User: The target is the sulfur reduction protein DsrE from Thermotogota. Where does this 71-residue minibinder sit on it?

Target sequence: MKITIQTLVPPYTYEDLDTAIKLAEAALNRGHDVTIFLFADSILSTNSFVKPIRVDRNIPEKLKSLIAEKGLKVEICGICMDYRGVTKDMIIPGSNPSGLPELATLIYSSDRFVNLMA

Starting binder: QRVVFKNDSPESRKKTRLLKRLLERLEKAEEEGDDDDDIEMLMMGMMRLIMMIMQGSSNEDVIEEIEEFLN

Predicted structure:
Amino acid sequence: MKITIQTLVPPYTYEDLDTAIKLAEAALNRGHDVTIFLFADSILSTNSFVKPIRVDRNIPEKLKSLIAEKGLKVEICGICMDYRGVTKDMIIPGSNPSGLPELATLIYSSDRFVNLMA
Amino acid sequence: QRVVFKNDSPESRKKTRLLKRLLERLEKAEEEGDDDDDIEMLMMGMMRLIMMIMQGSSNEDVIEEIEEFLN
Repeated sequence: MKITIQTLVPPYTYEDLDTAIKLAEAALNRGHDVTIFLFADSILSTNSFVKPIRVDRNIPEKLKSLIAEKGLKVEICGICMDYRGVTKDMIIPGSNPSGLPELATLIYSSDRFVNLMA
Repeated sequence: QRVVFKNDSPESRKKTRLLKRLLERLEKAEEEGDDDDDIEMLMMGMMRLIMMIMQGSSNEDVIEEIEEFLN
């Protein structure tokens, strides 16, 4: 199946990214084609300059490992990046700045579109 | 809260057809160098439809809201 998971709320404060990552990994392990689309504040989950805290989760690193090792696709709302001062050199490798046309394509071309709204 | 959009359902097909039409209109408008106000209106219509899909809106509500962006 082709599956797209979208999140809106920021990582760490809300559990939505944690849920999205668990769903994505389970689906990837079953051989599905999986995309996470990061919308609104959730784009902060891609910032490669986040410094890991020993007692906290490293969400950007987990996304990066799923991209490299499991073929996860990560699309990031480019306008949302602009509003937050996040540039291409700041995002994790293998993720792709994207926009509404690409999201529209993901919605109609995926077998499932799952939107997480805290 | 989770909204699951199953693309293989009859209800979803109406929304995906509208979404495809908006995207095709936008691509054509950009290719032909249409006025910026017209391109912005198509982008707003596409964003509105995506938001309605994200919230699980009915086809009746979607058609009512989106038709003006296609005309």

Advisor: It covers a target strand and the neighbouring helix. The binder's first strand pairs with the target's through backbone hydrogen bonds, from binder Q1, V3 and F5 to target M117, N115 and F113. Binder helices 1 and 2 rest on a largely hydrophobic surface that includes target L100, P101, A104, I107 and Y108. All structures and effects here are computed predictions, with no lab measurement behind them.

User: How does L19I affect the binder's binding strength?

Advisor: Predicted binding strength falls sharply. Binder L19, in helix 1, lies against target A104, I107 and Y108, whereas the variant has no reliable placement. Isoleucine is similarly hydrophobic but branches nearer the backbone, so shape probably matters here.

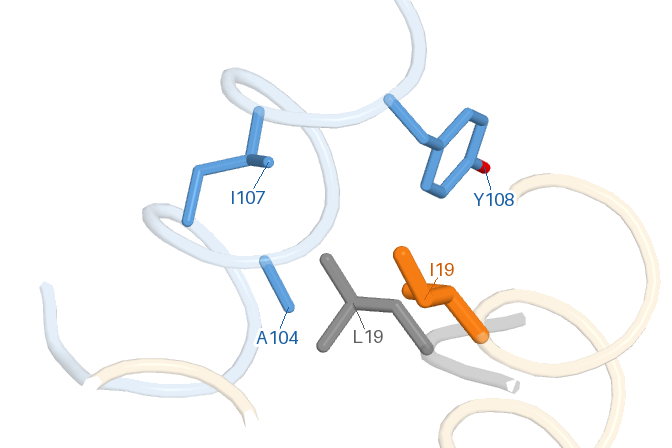
L19I beside target A104, I107 and Y108, with the old side chain gray, the new one orange and target residues blue. In every panel, a dashed line is a polar contact in that particular model; a bond that most other predictions lack is treated as absent in the text.

User: Would M46N disrupt binding?

Advisor: Yes, severely, in the prediction. Binder M46, in helix 2, touches target P101, and with asparagine no convincing complex forms. A short polar amide is probably a poor partner for the nonpolar proline ring.

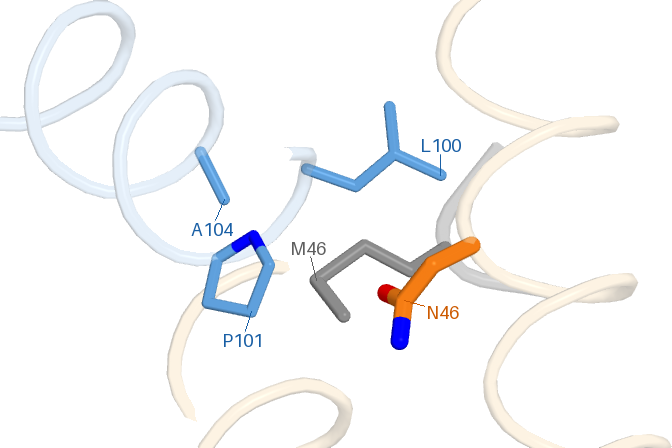
M46N laid onto the earlier design's pose, near target L100, P101 and A104.

User: In what direction, if any, would I50Y move binding?

Advisor: Steeply downward, as modelled. Binder I50, in helix 2, nestles among target L103, A104 and I107. The variant's position is uncertain, perhaps because tyrosine is too bulky for that spot.

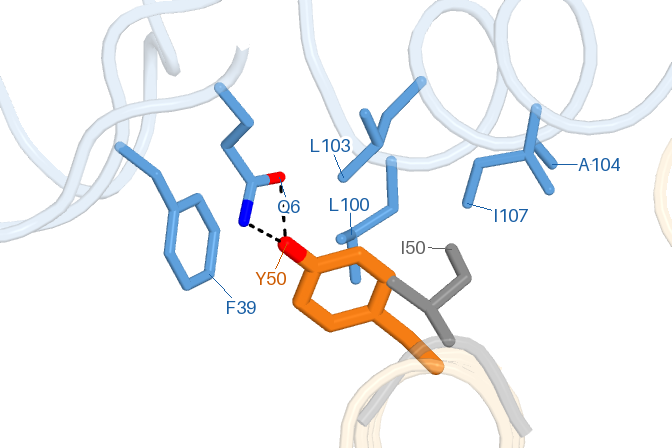
I50Y with target L100, L103, A104 and I107.

User: What is the impact of V4F, L19M and M47N together?

Advisor: Computed binding strength drops greatly. Binder V4 meets target V114, binder L19 the target helix, and binder M47 target L100. The variant has no dependable pose. Crowding by phenylalanine or lost hydrophobic contact could contribute, but no substitution can be singled out.

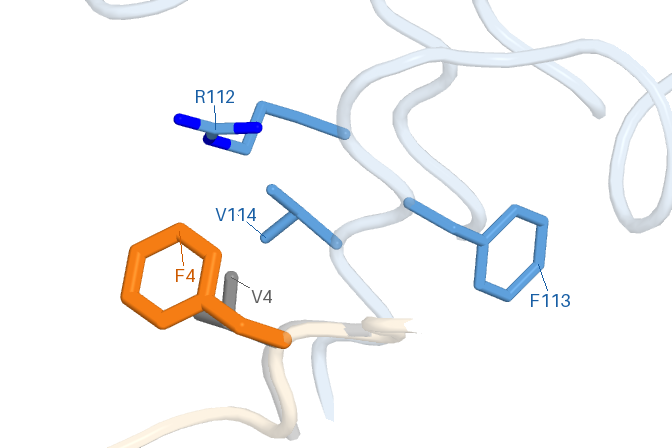
V4F with target R112, F113 and V114.

User: Would I50H disrupt binding?

Advisor: Yes, predicted binding suffers badly. The isoleucine's fit against target L103, A104 and I107 gives way to an unresolved arrangement. Histidine and tyrosine both bring a flat ring with polar atoms, suggesting that this patch prefers a compact aliphatic side chain.

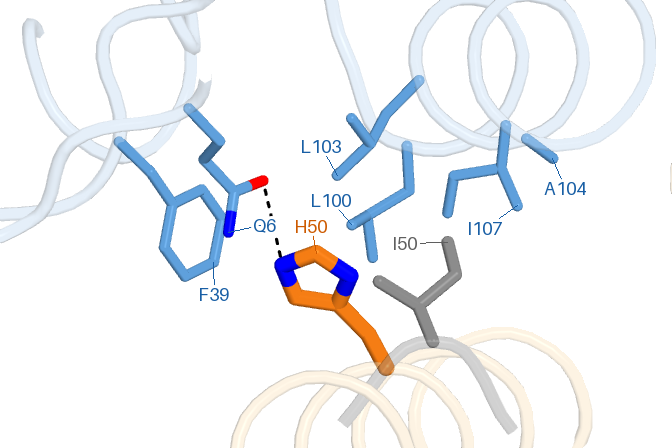
I50H with target L100, L103, A104 and I107.

User: Which way, if any, would F5L move binding?

Advisor: Far downward, by prediction. Binder F5 hydrogen-bonds through its backbone to target F113, while its side chain contacts both that residue and target I107. Leucine yields no trustworthy pose, possibly because it cannot fill the space of an aromatic ring.

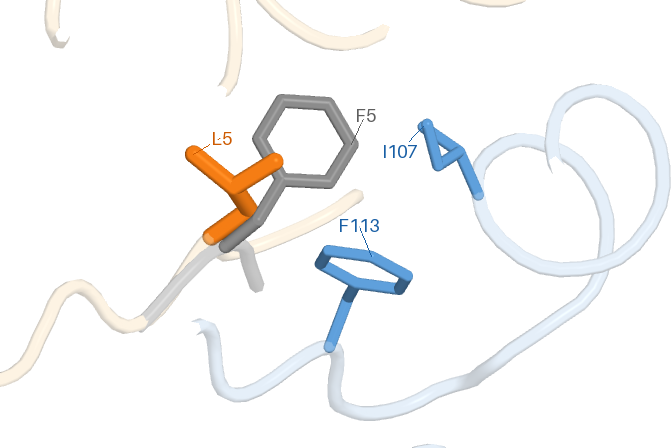
F5L with target I107 and F113.

User: What does V3A do to binding strength?

Advisor: Predicted binding strength decreases. Valine and alanine at this binder strand position both make the backbone hydrogen bond to target N115, so the contacts don't explain the loss. Alanine's weaker preference for strands is one possibility.

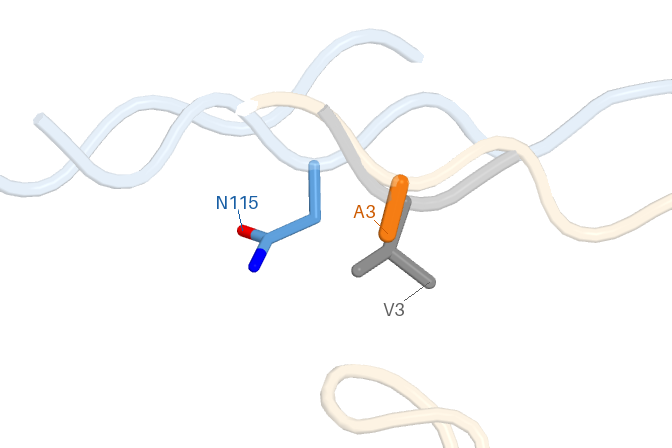
V3A beside target N115.

User: Would M46F disrupt binding?

Advisor: Yes, a large loss is expected. Methionine rests on target P101, but the phenylalanine variant cannot be placed with confidence. Since asparagine also fares poorly, the position may need a side chain that is both nonpolar and flexible.

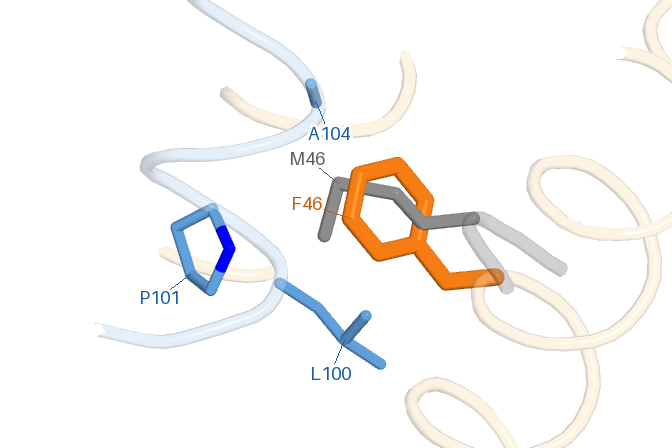
M46F with target L100, P101 and A104.

User: In what direction, if any, would V3F, K20Q and M47I move binding?

Advisor: Sharply downward in the model. Originally, binder V3 pairs with target N115, binder K20 leans on target Y108, and binder M47 on target L100. No clear binding mode emerges for the variant, and the effects of the reshaped side chains cannot be separated.

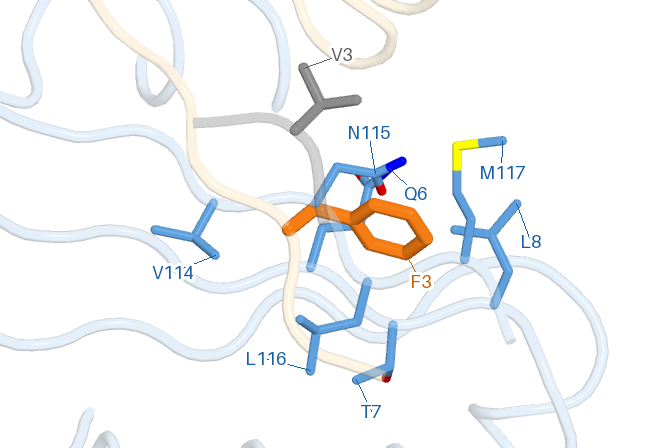
V3F laid onto the earlier design's pose, near target L8, V114, N115 and M117.

User: Identify the impact of L19W on binding strength.

Advisor: Predicted strength decreases greatly, so the starting design is still the running best. Leucine's seat on target A104, I107 and Y108 has no reliable counterpart in the variant. Tryptophan may be too large, which, together with L19I, suggests a close steric fit.

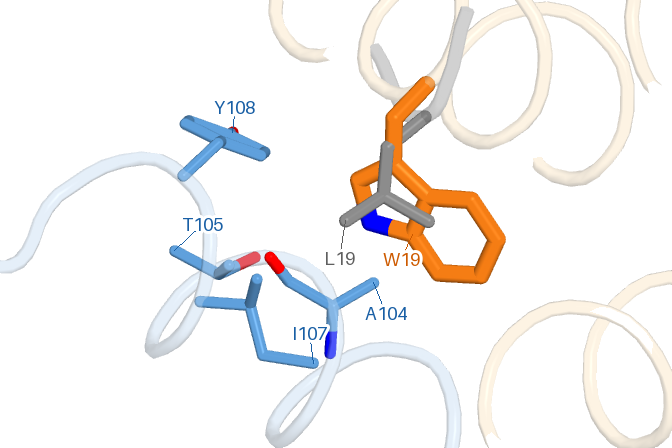
L19W laid onto the earlier design's pose, near target A104, T105, I107 and Y108.

User: Would S58T disrupt binding?

Advisor: No, it enhances predicted binding, and this variant becomes the running best. Binder position 58 lies in a loop, where neither serine nor threonine keeps contact with the target. Elsewhere, binder N7 loses its backbone hydrogen bond to target D111, and binder D8 its salt bridge to target R112. These changes don't account for the gain.

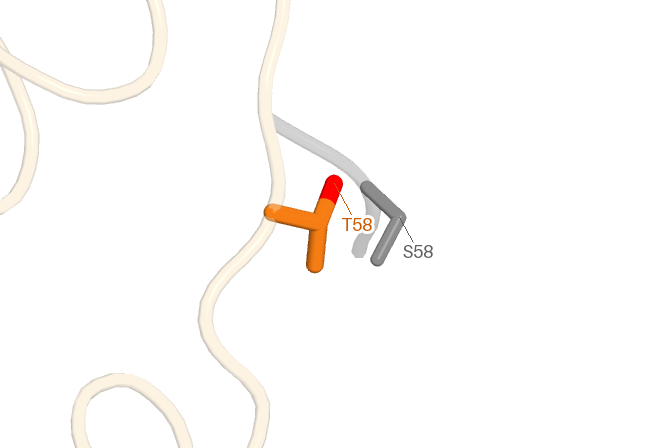
S58T, with no target residue near enough to be drawn.

User: Which way, if any, would adding V3K, L19R and L23V move binding?

Advisor: Far downward, as computed, and the binder adopts a different pose. Binder position 3 loses its bond to target N115. Binder R19 leaves target A104 and I107, forming salt bridges with target E15 and D16 and touching target T19. Binder position 23 trades target P101 and Y108 for target T19 and K22. A charge on the hydrophobic face may drive the move, though no substitution is isolated. New salt bridges need not mean a better interface.

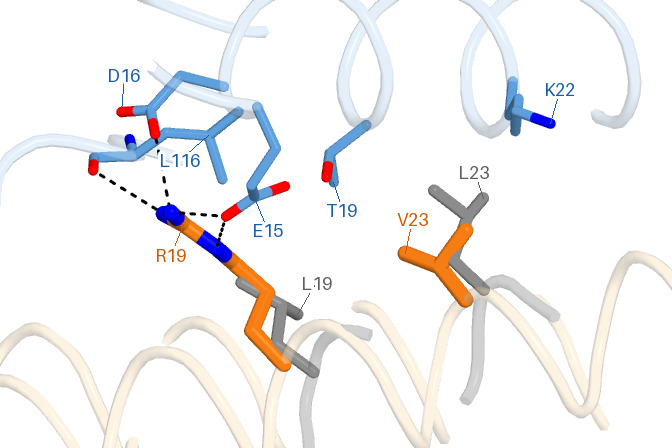
L19R and L23V, with the old binder laid onto the new pose, near target E15, D16, T19 and K22.

User: How does F5Y affect the running best's binding strength?

Advisor: Modelled binding strength drops steeply. Tyrosine keeps phenylalanine's contacts with target I107 and F113, and binder N7 gains hydrogen bonds to the backbone of target S110 and D111. However, binder L23 parts from target Y108, and binder I50 from target L100, which it touches in the running best. The hydroxyl may shift how the helices sit in this design, but the contacts don't clearly explain so large a loss.

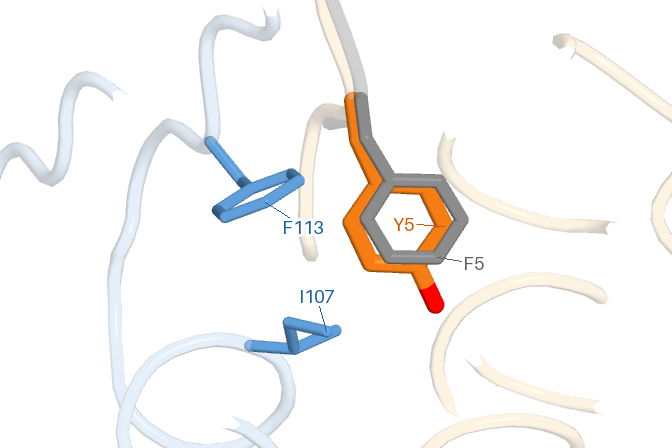
F5Y with target I107 and F113.

User: Would N7D, K20G and L23A disrupt binding?

Advisor: Yes, heavily, according to the prediction. All three binder residues engage target Y108: N7 hydrogen-bonds to its backbone, while K20 and L23 lie against it, the latter also reaching target P101. The variant finds no settled pose. Shorter side chains probably uncover the tyrosine, and glycine may weaken helix 1, but each substitution's share is unknown.

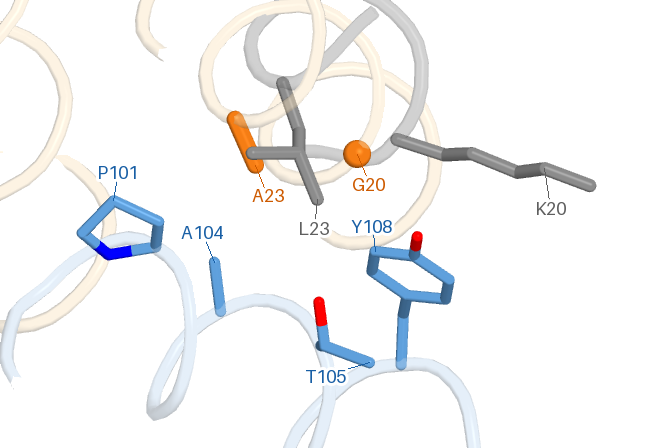
L23A and K20G with target P101, A104, T105 and Y108.

User: In what direction, if any, would L26Y move binding?

Advisor: Upward, by prediction, so it joins S58T in the running best. Binder L26, in helix 1, only grazes target P101, whereas tyrosine rests against it. Aromatic rings often pair well with proline, which may outweigh the contacts lost between binder F5 and target I107 and between binder I50 and target L100.

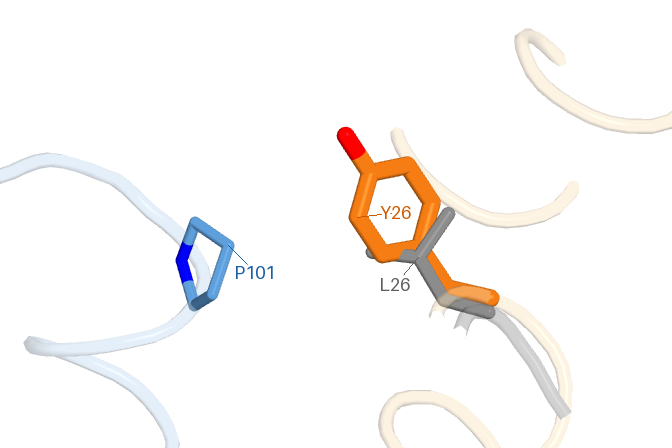
L26Y beside target P101.

User: What is the impact of R2M, F5Y and I63L together?

Advisor: Predicted binding strength increases, and all three are carried forward. Binder M2 contacts target V114 and L116 as arginine did, and its uncharged chain may suit them better. Binder Y5 keeps target F113 and regains target I107, while binder position 63, in helix 3, has no lasting target contact before or after. Binder N7 gains hydrogen bonds to the backbone of target I107 and S110, plus contact with target Y108. Binder K6 also no longer holds its charge close to target R112.

No single substitution earns the credit. F5Y alone does much worse on the earlier design, so its effect may depend on context, or its companions may offset a cost.

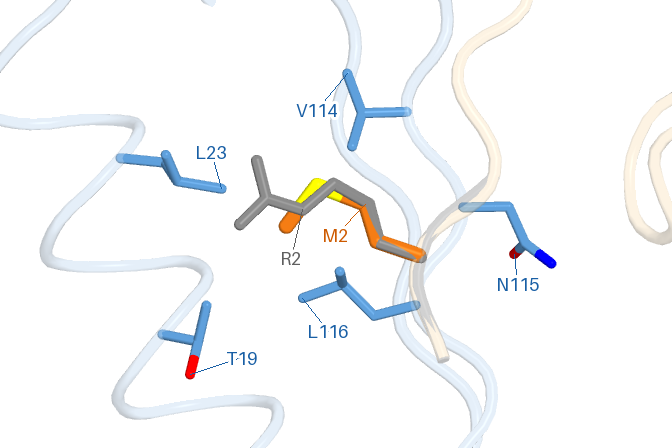
R2M with target V114, N115 and L116.

User: Which design is best overall?

Advisor: The one carrying R2M, F5Y, L26Y, S58T and I63L. Its interface is confidently modelled, and its predicted binding is far better than the starting design's.

Final sequence: QMVVYKNDSPESRKKTRLLKRLLERYEKAEEEGDDDDDIEMLMMGMMRLIMMIMQGSTNEDVLEEIEEFLN

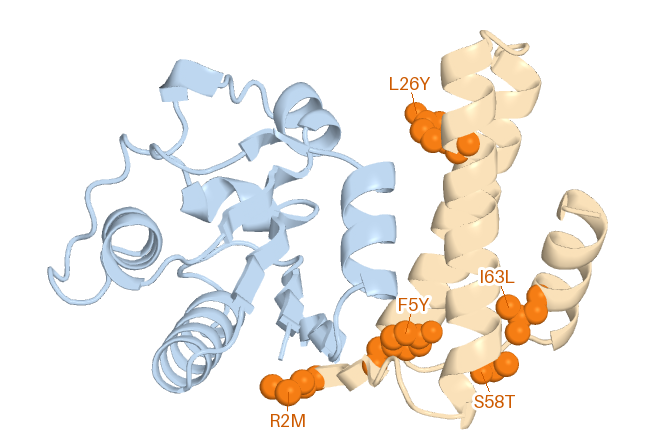
The whole final complex, with the target pale blue, the binder pale orange and side chains that differ from the start as orange spheres.

User: What does this target want from a binder?

Advisor: The predictions favor a binder strand whose positions 1, 3 and 5 pair with target M117, N115 and F113. Valine is preferred to alanine at 3, and an aromatic ring suits 5, with tyrosine succeeding only alongside other changes. In the best design, binder M2 and V4 give nonpolar cover to target V114 and L116, and binder N7 bonds to the target backbone around Y108.

On the target helix, they favor closely fitted hydrophobic side chains: binder L19 and I50 against target A104 and I107, and flexible binder M46 near target L100 and P101. Tyrosine at binder 26 reaches that proline, while binder K20 and L23 cover target Y108, though these two are changed only in combinations. Threonine at binder 58 also helps, for reasons the contacts leave open.

They disfavor isoleucine or tryptophan at binder 19, asparagine or phenylalanine at 46, polar rings at 50 and leucine at 5. Even swapping one hydrophobic residue for another can cost much of the predicted binding.